A nanobody against a HicB family protein

The surface this nanobody covers on its target, a HicB family protein from Pseudomonadota, runs across several strands, their connecting loops and one side of a helix. It mixes charged side chains with aromatic and aliphatic ones. All structures and binding effects here are computed estimates, which experiments would have to confirm.

Target sequence: MSYLKYKGYLGTIEPDLETGELFGKLAFIRDLVTYAAETLKALEIAFQQSVDGYLEACAEVNKQPDQPFKGTFNVRISPELHRKAVLAASGHSLNAFVSDAIQEKLMRLGV

Starting nanobody: QVQLQESGGGLVQAGGSLRLSCAASGNGFRRLAIGWYRQAPGKEREFVAAIDYDGDTNYADSVKGRFTISRDNAKNTVYLQMNSLKPEDTAVYYCASPGGKYWGQGTQVTVSS

The predicted pose of the binder on its target:
Amino acid sequence: MSYLKYKGYLGTIEPDLETGELFGKLAFIRDLVTYAAETLKALEIAFQQSVDGYLEACAEVNKQPDQPFKGTFNVRISPELHRKAVLAASGHSLNAFVSDAIQEKLMRLGV
Amino acid sequence: QVQLQESGGGLVQAGGSLRLSCAASGNGFRRLAIGWYRQAPGKEREFVAAIDYDGDTNYADSVKGRFTISRDNAKNTVYLQMNSLKPEDTAVYYCASPGGKYWGQGTQVTVSS
Repeated sequence: MSYLKYKGYLGTIEPDLETGELFGKLAFIRDLVTYAAETLKALEIAFQQSVDGYLEACAEVNKQPDQPFKGTFNVRISPELHRKAVLAASGHSLNAFVSDAIQEKLMRLGV
Repeated sequence: QVQLQESGGGLVQAGGSLRLSCAASGNGFRRLAIGWYRQAPGKEREFVAAIDYDGDTNYADSVKGRFTISRDNAKNTVYLQMNSLKPEDTAVYYCASPGGKYWGQGTQVTVSS
């Protein structure tokens, strides 16, 4: 899926078949920020303006802006797999071990 | 441009309910996310709830389970249903676009103990 990208934020791109416009929202964050325009070029501008407006609004109310992909997430795996991962990390960071494993899997998928 | 107007504020006893409306006029409501913010005397304005064009919602932790945001696109209106009100909910409530600078003029909600 293709995303608009600006200042670390990702934005969706969707067609409104009833009006012929394009629209979207900031993805992978809790706060709801939307934009719309008639063309793809105008949509990119509207997206960038919405990110800037969001950051300005957060600053005005002293709110920490939501960030997509903070690098922290929860997973549930079997107790056996958990044990093996801990033992294989061998006293080094389990975070680093998992990060390396994710990177290897992504490389195998061509990503 | 979009203009936003709040209504439905008033005085209510603790534990009571109140429904706020945010009517939008102008172009662009169909794909606009609309949110509610509030400001108590002497405090900074804070986020309450927001709803986007798909009906996805977001709530401040302090109001989850008590407040429900909804929208009626045919009427260009967003609603905030406030249940189980507490004195701490007393504030001027504003509707606004979270990604833009469109703000309503505010409606007072007062919750008496």

Residues are numbered sequentially along each chain, without an antibody numbering scheme. Each variant is built on and compared with the working design, the best one so far. At first this is the starting nanobody, which has no reliable modelled placement on the target.

What does A33I do in CDR1, where the binder's Ala33 has no dependable contacts yet? It gives a predicted loss, and alanine stays. The variant also lacks a reliable placement, so contacts cannot explain the difference.

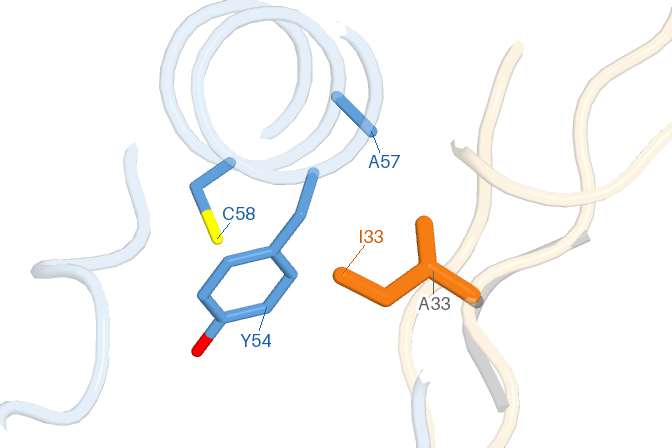
A33I near target Tyr54, Ala57 and Cys58, with the old binder laid onto the new pose; in close-ups the old side chain is gray, the new one orange and target residues blue. Each close-up shows one of several predicted models, with close polar atoms joined by dashes; the discussion ignores those that don't recur across predictions.

How does P98I+G100F+K101G fare, changing three CDR3 residues that likewise have no established partners? The result is a predicted gain, and this becomes the working design. The binder now has a defined position: its Ile98 rests against target Val33, Tyr54 and Ala57, its Phe100 lies on target Thr34 and Tyr35, and its Gly101 makes no consistent contact. Two hydrophobic side chains plausibly anchor the loop between strand and helix, though no single change can take the credit.

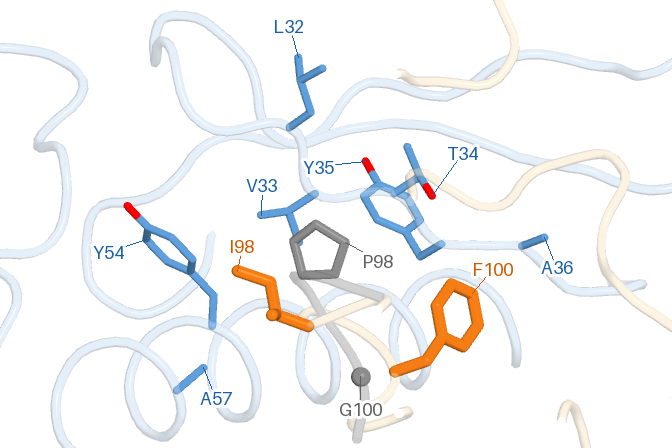
P98I and G100F, with target Val33, Thr34, Tyr35, Tyr54 and Ala57.

What follows from L32Y, given that the binder's Leu32 in CDR1 only grazes target Thr34? A predicted loss follows, so leucine remains. Tyrosine touches Thr34 just as lightly. Elsewhere, binder Arg31 gains contact with target Asp16, but binder Asp54 loses its salt bridge to target Lys25 and sits near the like-charged Glu14. The large ring may shift the neighbouring loops into a poorer electrostatic fit.

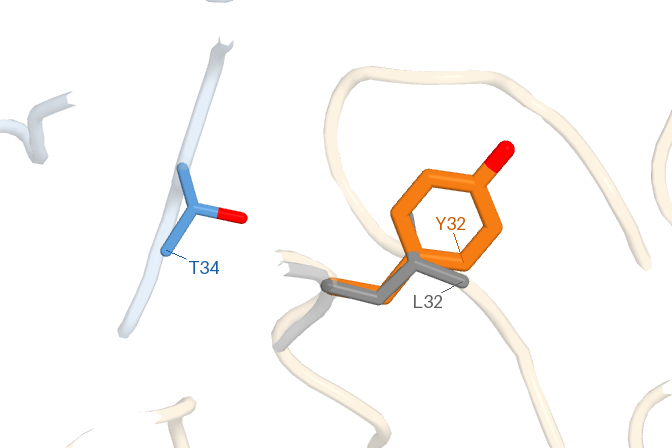
L32Y, with target Thr34.

And what of L32H, at the same lightly touching position? Histidine brings a predicted gain and joins the working design. It too only brushes target Thr34, so the contacts leave the improvement unexplained.

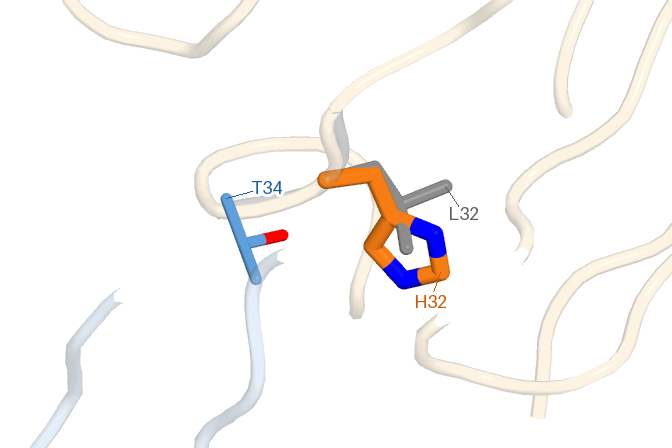
L32H, with target Thr34.

Consider H32Y+I51L+N58W. The binder's His32 skims target Thr34. In CDR2, its Ile51 skims target Leu32, while its Asn58 lies against that leucine and hydrogen-bonds to target Arg30 and Asp31. How does the trio do? The predicted loss is large, and the variant is dropped. No reliable placement remains. Tryptophan may be too bulky to reproduce asparagine's hydrogen bonds, but tyrosine at position 32 has already fared poorly, and the effects cannot be separated.

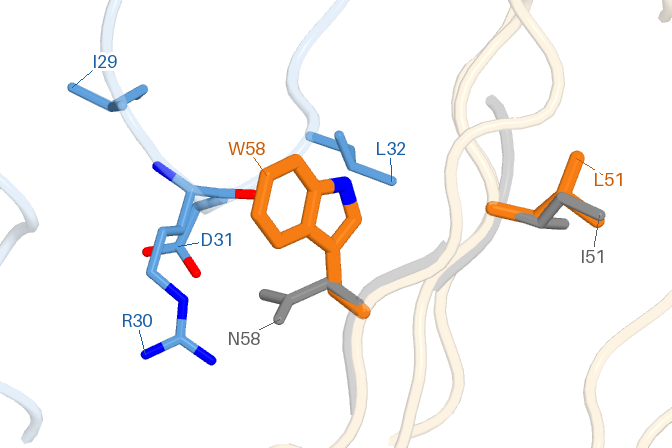
N58W and I51L near target Arg30, Asp31 and Leu32, with the variant laid onto the earlier design's pose.

What happens with R30K+A50M+I51R? The binder's Arg30 in CDR1 forms salt bridges with target Asp16 and Glu18, and its Ala50 and Ile51 make marginal contact with target Leu32. This set is discarded after a large predicted loss. The binding position becomes uncertain. Lysine keeps the charge but may span two carboxylates less well than arginine, and the two longer CDR2 side chains could crowd the interface or disturb the fold.

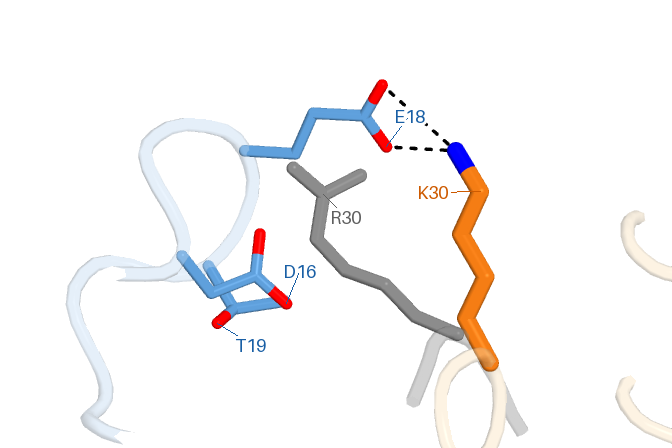
R30K, with target Asp16, Glu18 and Thr19.

How does G99N compare, when the binder's Gly99 in CDR3 lightly touches target Val33, Thr34, Gln49 and Ser50? It shows a large predicted loss, so glycine is kept. The model no longer places the binder with confidence. With target residues close on several sides, there may be little room for a side chain, or the loop may need a backbone shape that glycine adopts most easily.

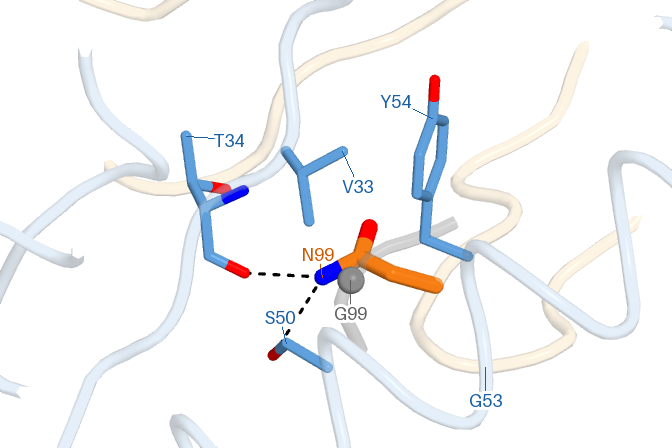
G99N, with target Val33, Thr34, Ser50, Gly53 and Tyr54.

What is the effect of D52E in CDR2, where the binder's Asp52 pairs with target Lys25 and leans on target Leu32? A large predicted loss leaves aspartate in place. The variant finds no dependable position. Since the charge is unchanged, the likely cause is geometry: an extra methylene moves the carboxylate and takes up more space.

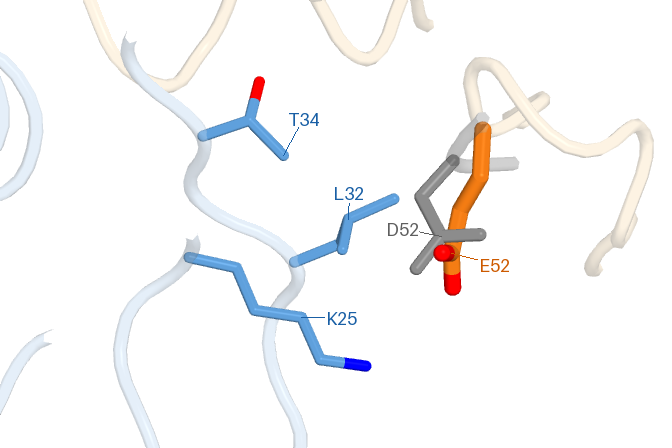
D52E, with target Lys25, Leu32 and Thr34.

Where does A50V lead, with the binder's Ala50 just reaching target Leu32? It leads to a predicted loss and is not retained. Valine does sit more fully against Leu32, and framework Phe47 picks up contact with target Lys63. These additions do not account for the outcome, and they show that more contact need not mean a better design.

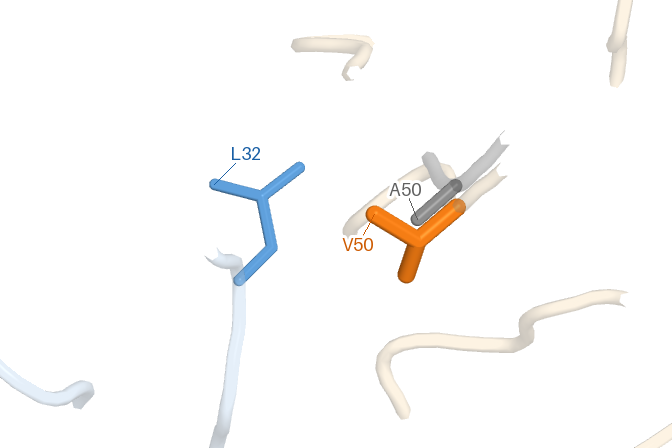
A50V, with target Leu32.

What does N58K do to the site where binder Asn58 hydrogen-bonds to target Arg30 and Asp31 and touches Leu32? The predicted loss is large, and asparagine stays. The placement turns unreliable. Lysine might seem a good partner for Asp31, but it cannot accept hydrogen bonds and brings positive charge near the target's Arg30. A short, neutral amide probably fits this loop better.

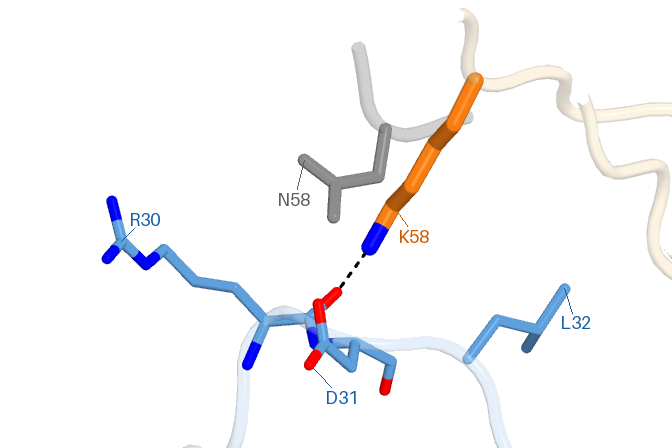
N58K, with target Arg30, Asp31 and Leu32.

How does F100S turn out, given that the binder's Phe100 covers target Thr34, Tyr35 and Ala36? It causes a large predicted loss, so phenylalanine remains. Serine holds no lasting contact, and all three binder loops suffer: Arg31 loses its backbone hydrogen bond to target Thr34, Asp54 its salt bridge to target Lys25, and Ile98 its contact with target Tyr54. The ring therefore seems to steady the whole interface.

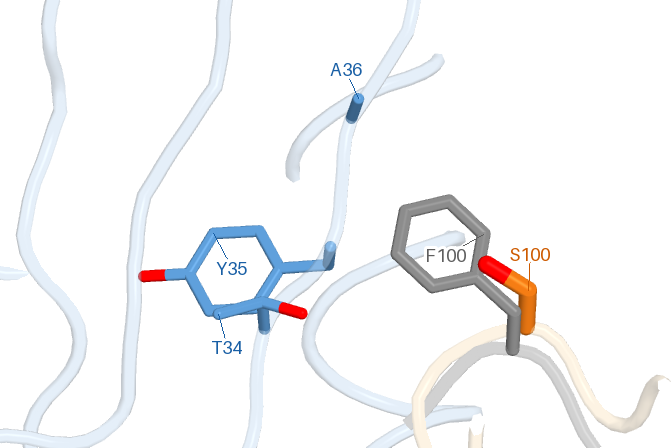
F100S, with target Thr34, Tyr35 and Ala36.

Take A50I+N58R+G99T. Binder Ala50 grazes target Leu32, binder Asn58 bonds to the target's Arg30 and Asp31, and binder Gly99 lies close to both strand and helix. What is the result? The combination is set aside with a large predicted loss. It has no trustworthy placement. Each position has already done poorly with a larger residue on its own, so any or all of the three could contribute.

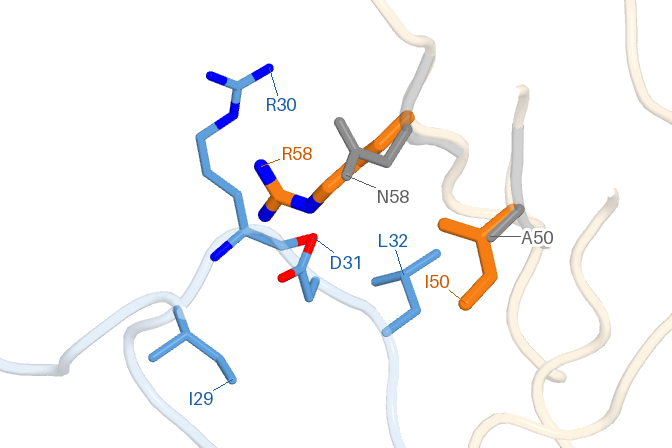
N58R and A50I near target Arg30, Asp31 and Leu32, with the variant laid onto the earlier design's pose.

What comes of R31Y in CDR1? The binder's Arg31 forms a salt bridge with target Asp16, rests on Phe23 and makes a backbone hydrogen bond to Thr34. The change yields a predicted gain and is carried forward. Tyrosine keeps the backbone bond, hydrogen-bonds to target Asp16 and Thr19, and lies against Asp16, Glu21, Phe23 and Ala36. Binder Tyr53 also gains contact with target Gly24. A ring covering the nonpolar patch, tipped by a hydroxyl that reaches its polar rim, apparently outweighs the lost salt bridge.

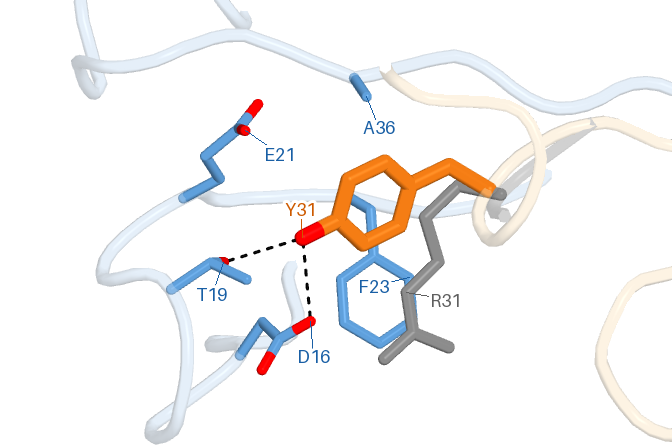
R31Y, with target Asp16, Thr19, Glu21, Phe23 and Ala36.

How does Y31V+Y53H+D56Q perform? Besides changing Tyr31 with its many partners, it replaces two CDR2 residues: Tyr53, which hydrogen-bonds to target Glu14 and covers Phe23, Gly24, Lys25 and Thr34, and Asp56, which pairs with target Lys25. A large predicted loss keeps the working design as it is. The binder has no settled position. Shrinking both tyrosines and removing a charge probably strips away several supports, in unknown proportions.

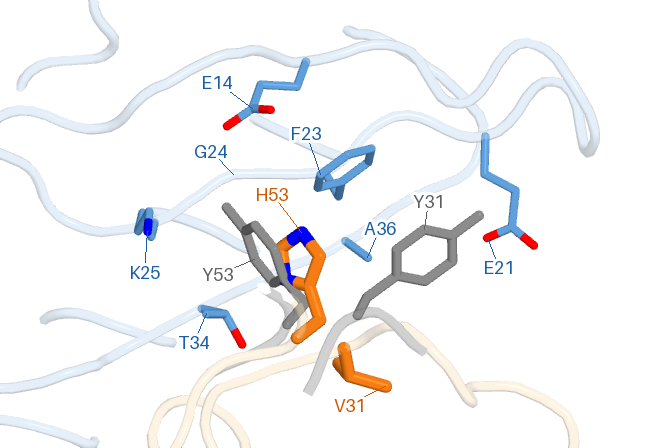
Y31V and Y53H near target Glu14, Phe23, Lys25 and Thr34, with the variant laid onto the earlier design's pose.

What about R30T+Y31W+I98T, where binder Arg30 pairs with target Asp16 and Glu18, Tyr31 covers the patch around target Phe23, and Ile98 meets target Tyr54 and Ala57? Here the predicted loss is large, and none of the changes is kept. The placement is again uncertain. Threonine cannot form arginine's salt bridges and offers the helix less nonpolar surface than isoleucine, while tryptophan lacks tyrosine's hydroxyl. Any of these might matter.

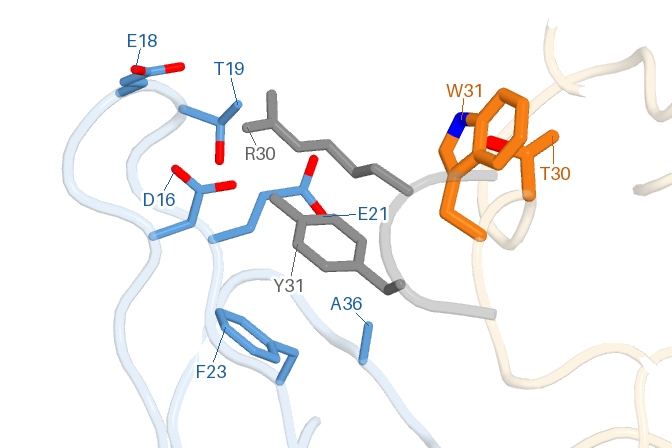
Y31W and R30T near target Asp16, Glu18, Thr19 and Phe23, with the variant laid onto the earlier design's pose.

How does Y31F+A33D+T57S fare? Binder Tyr31 hydrogen-bonds to target Asp16 and Thr19, binder Ala33 nestles against target Leu32 and Thr34 with a backbone bond to the latter, and binder Thr57 in CDR2 brushes target Leu32. The variant is rejected on a large predicted loss. It cannot be placed reliably. Phenylalanine gives up the hydroxyl, and aspartate puts charge into a snug, largely nonpolar spot, but neither is tested alone.

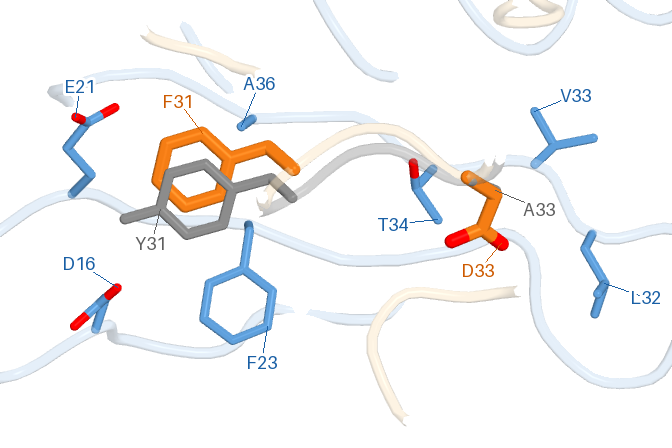
Y31F and A33D near target Asp16, Phe23, Leu32 and Thr34, with the variant laid onto the earlier design's pose.

The best design overall carries R31Y+L32H+P98I+G100F+K101G. It represents a large predicted gain over the start, with an interface modelled at moderate confidence.

Final nanobody: QVQLQESGGGLVQAGGSLRLSCAASGNGFRYHAIGWYRQAPGKEREFVAAIDYDGDTNYADSVKGRFTISRDNAKNTVYLQMNSLKPEDTAVYYCASIGFGYWGQGTQVTVSS

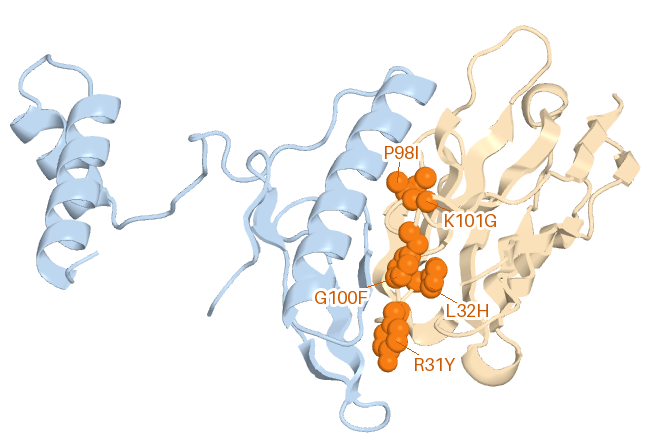
The final complex, with the target pale blue, the binder pale orange and side chains that differ from the start as orange spheres.

For this target, the predictions favor aromatic side chains across the strands: binder Phe100 over target Thr34, Tyr35 and Ala36, and binder Tyr31 over target Phe23, within hydrogen-bonding reach of Asp16 and Thr19. Binder Tyr53 adds further cover and hydrophobic Ile98 meets the helix, though neither is tested alone. Binder positions 31 and 33 also bond to target Thr34 through their backbones.

Around this core, the modelled interface pairs opposite charges: binder Arg30 with target Asp16 and Glu18, and binder Asp52, Asp54 and Asp56 with target Lys25. The predictions prefer short aspartate at binder position 52, neutral asparagine at 58 beside target Asp31, and histidine at 32 for reasons that remain unclear. They advise against enlarging binder Ala33, Ala50 or Gly99, placing tyrosine at 32, putting long or positive side chains at 58, and trading the ring at 100 for a small polar group.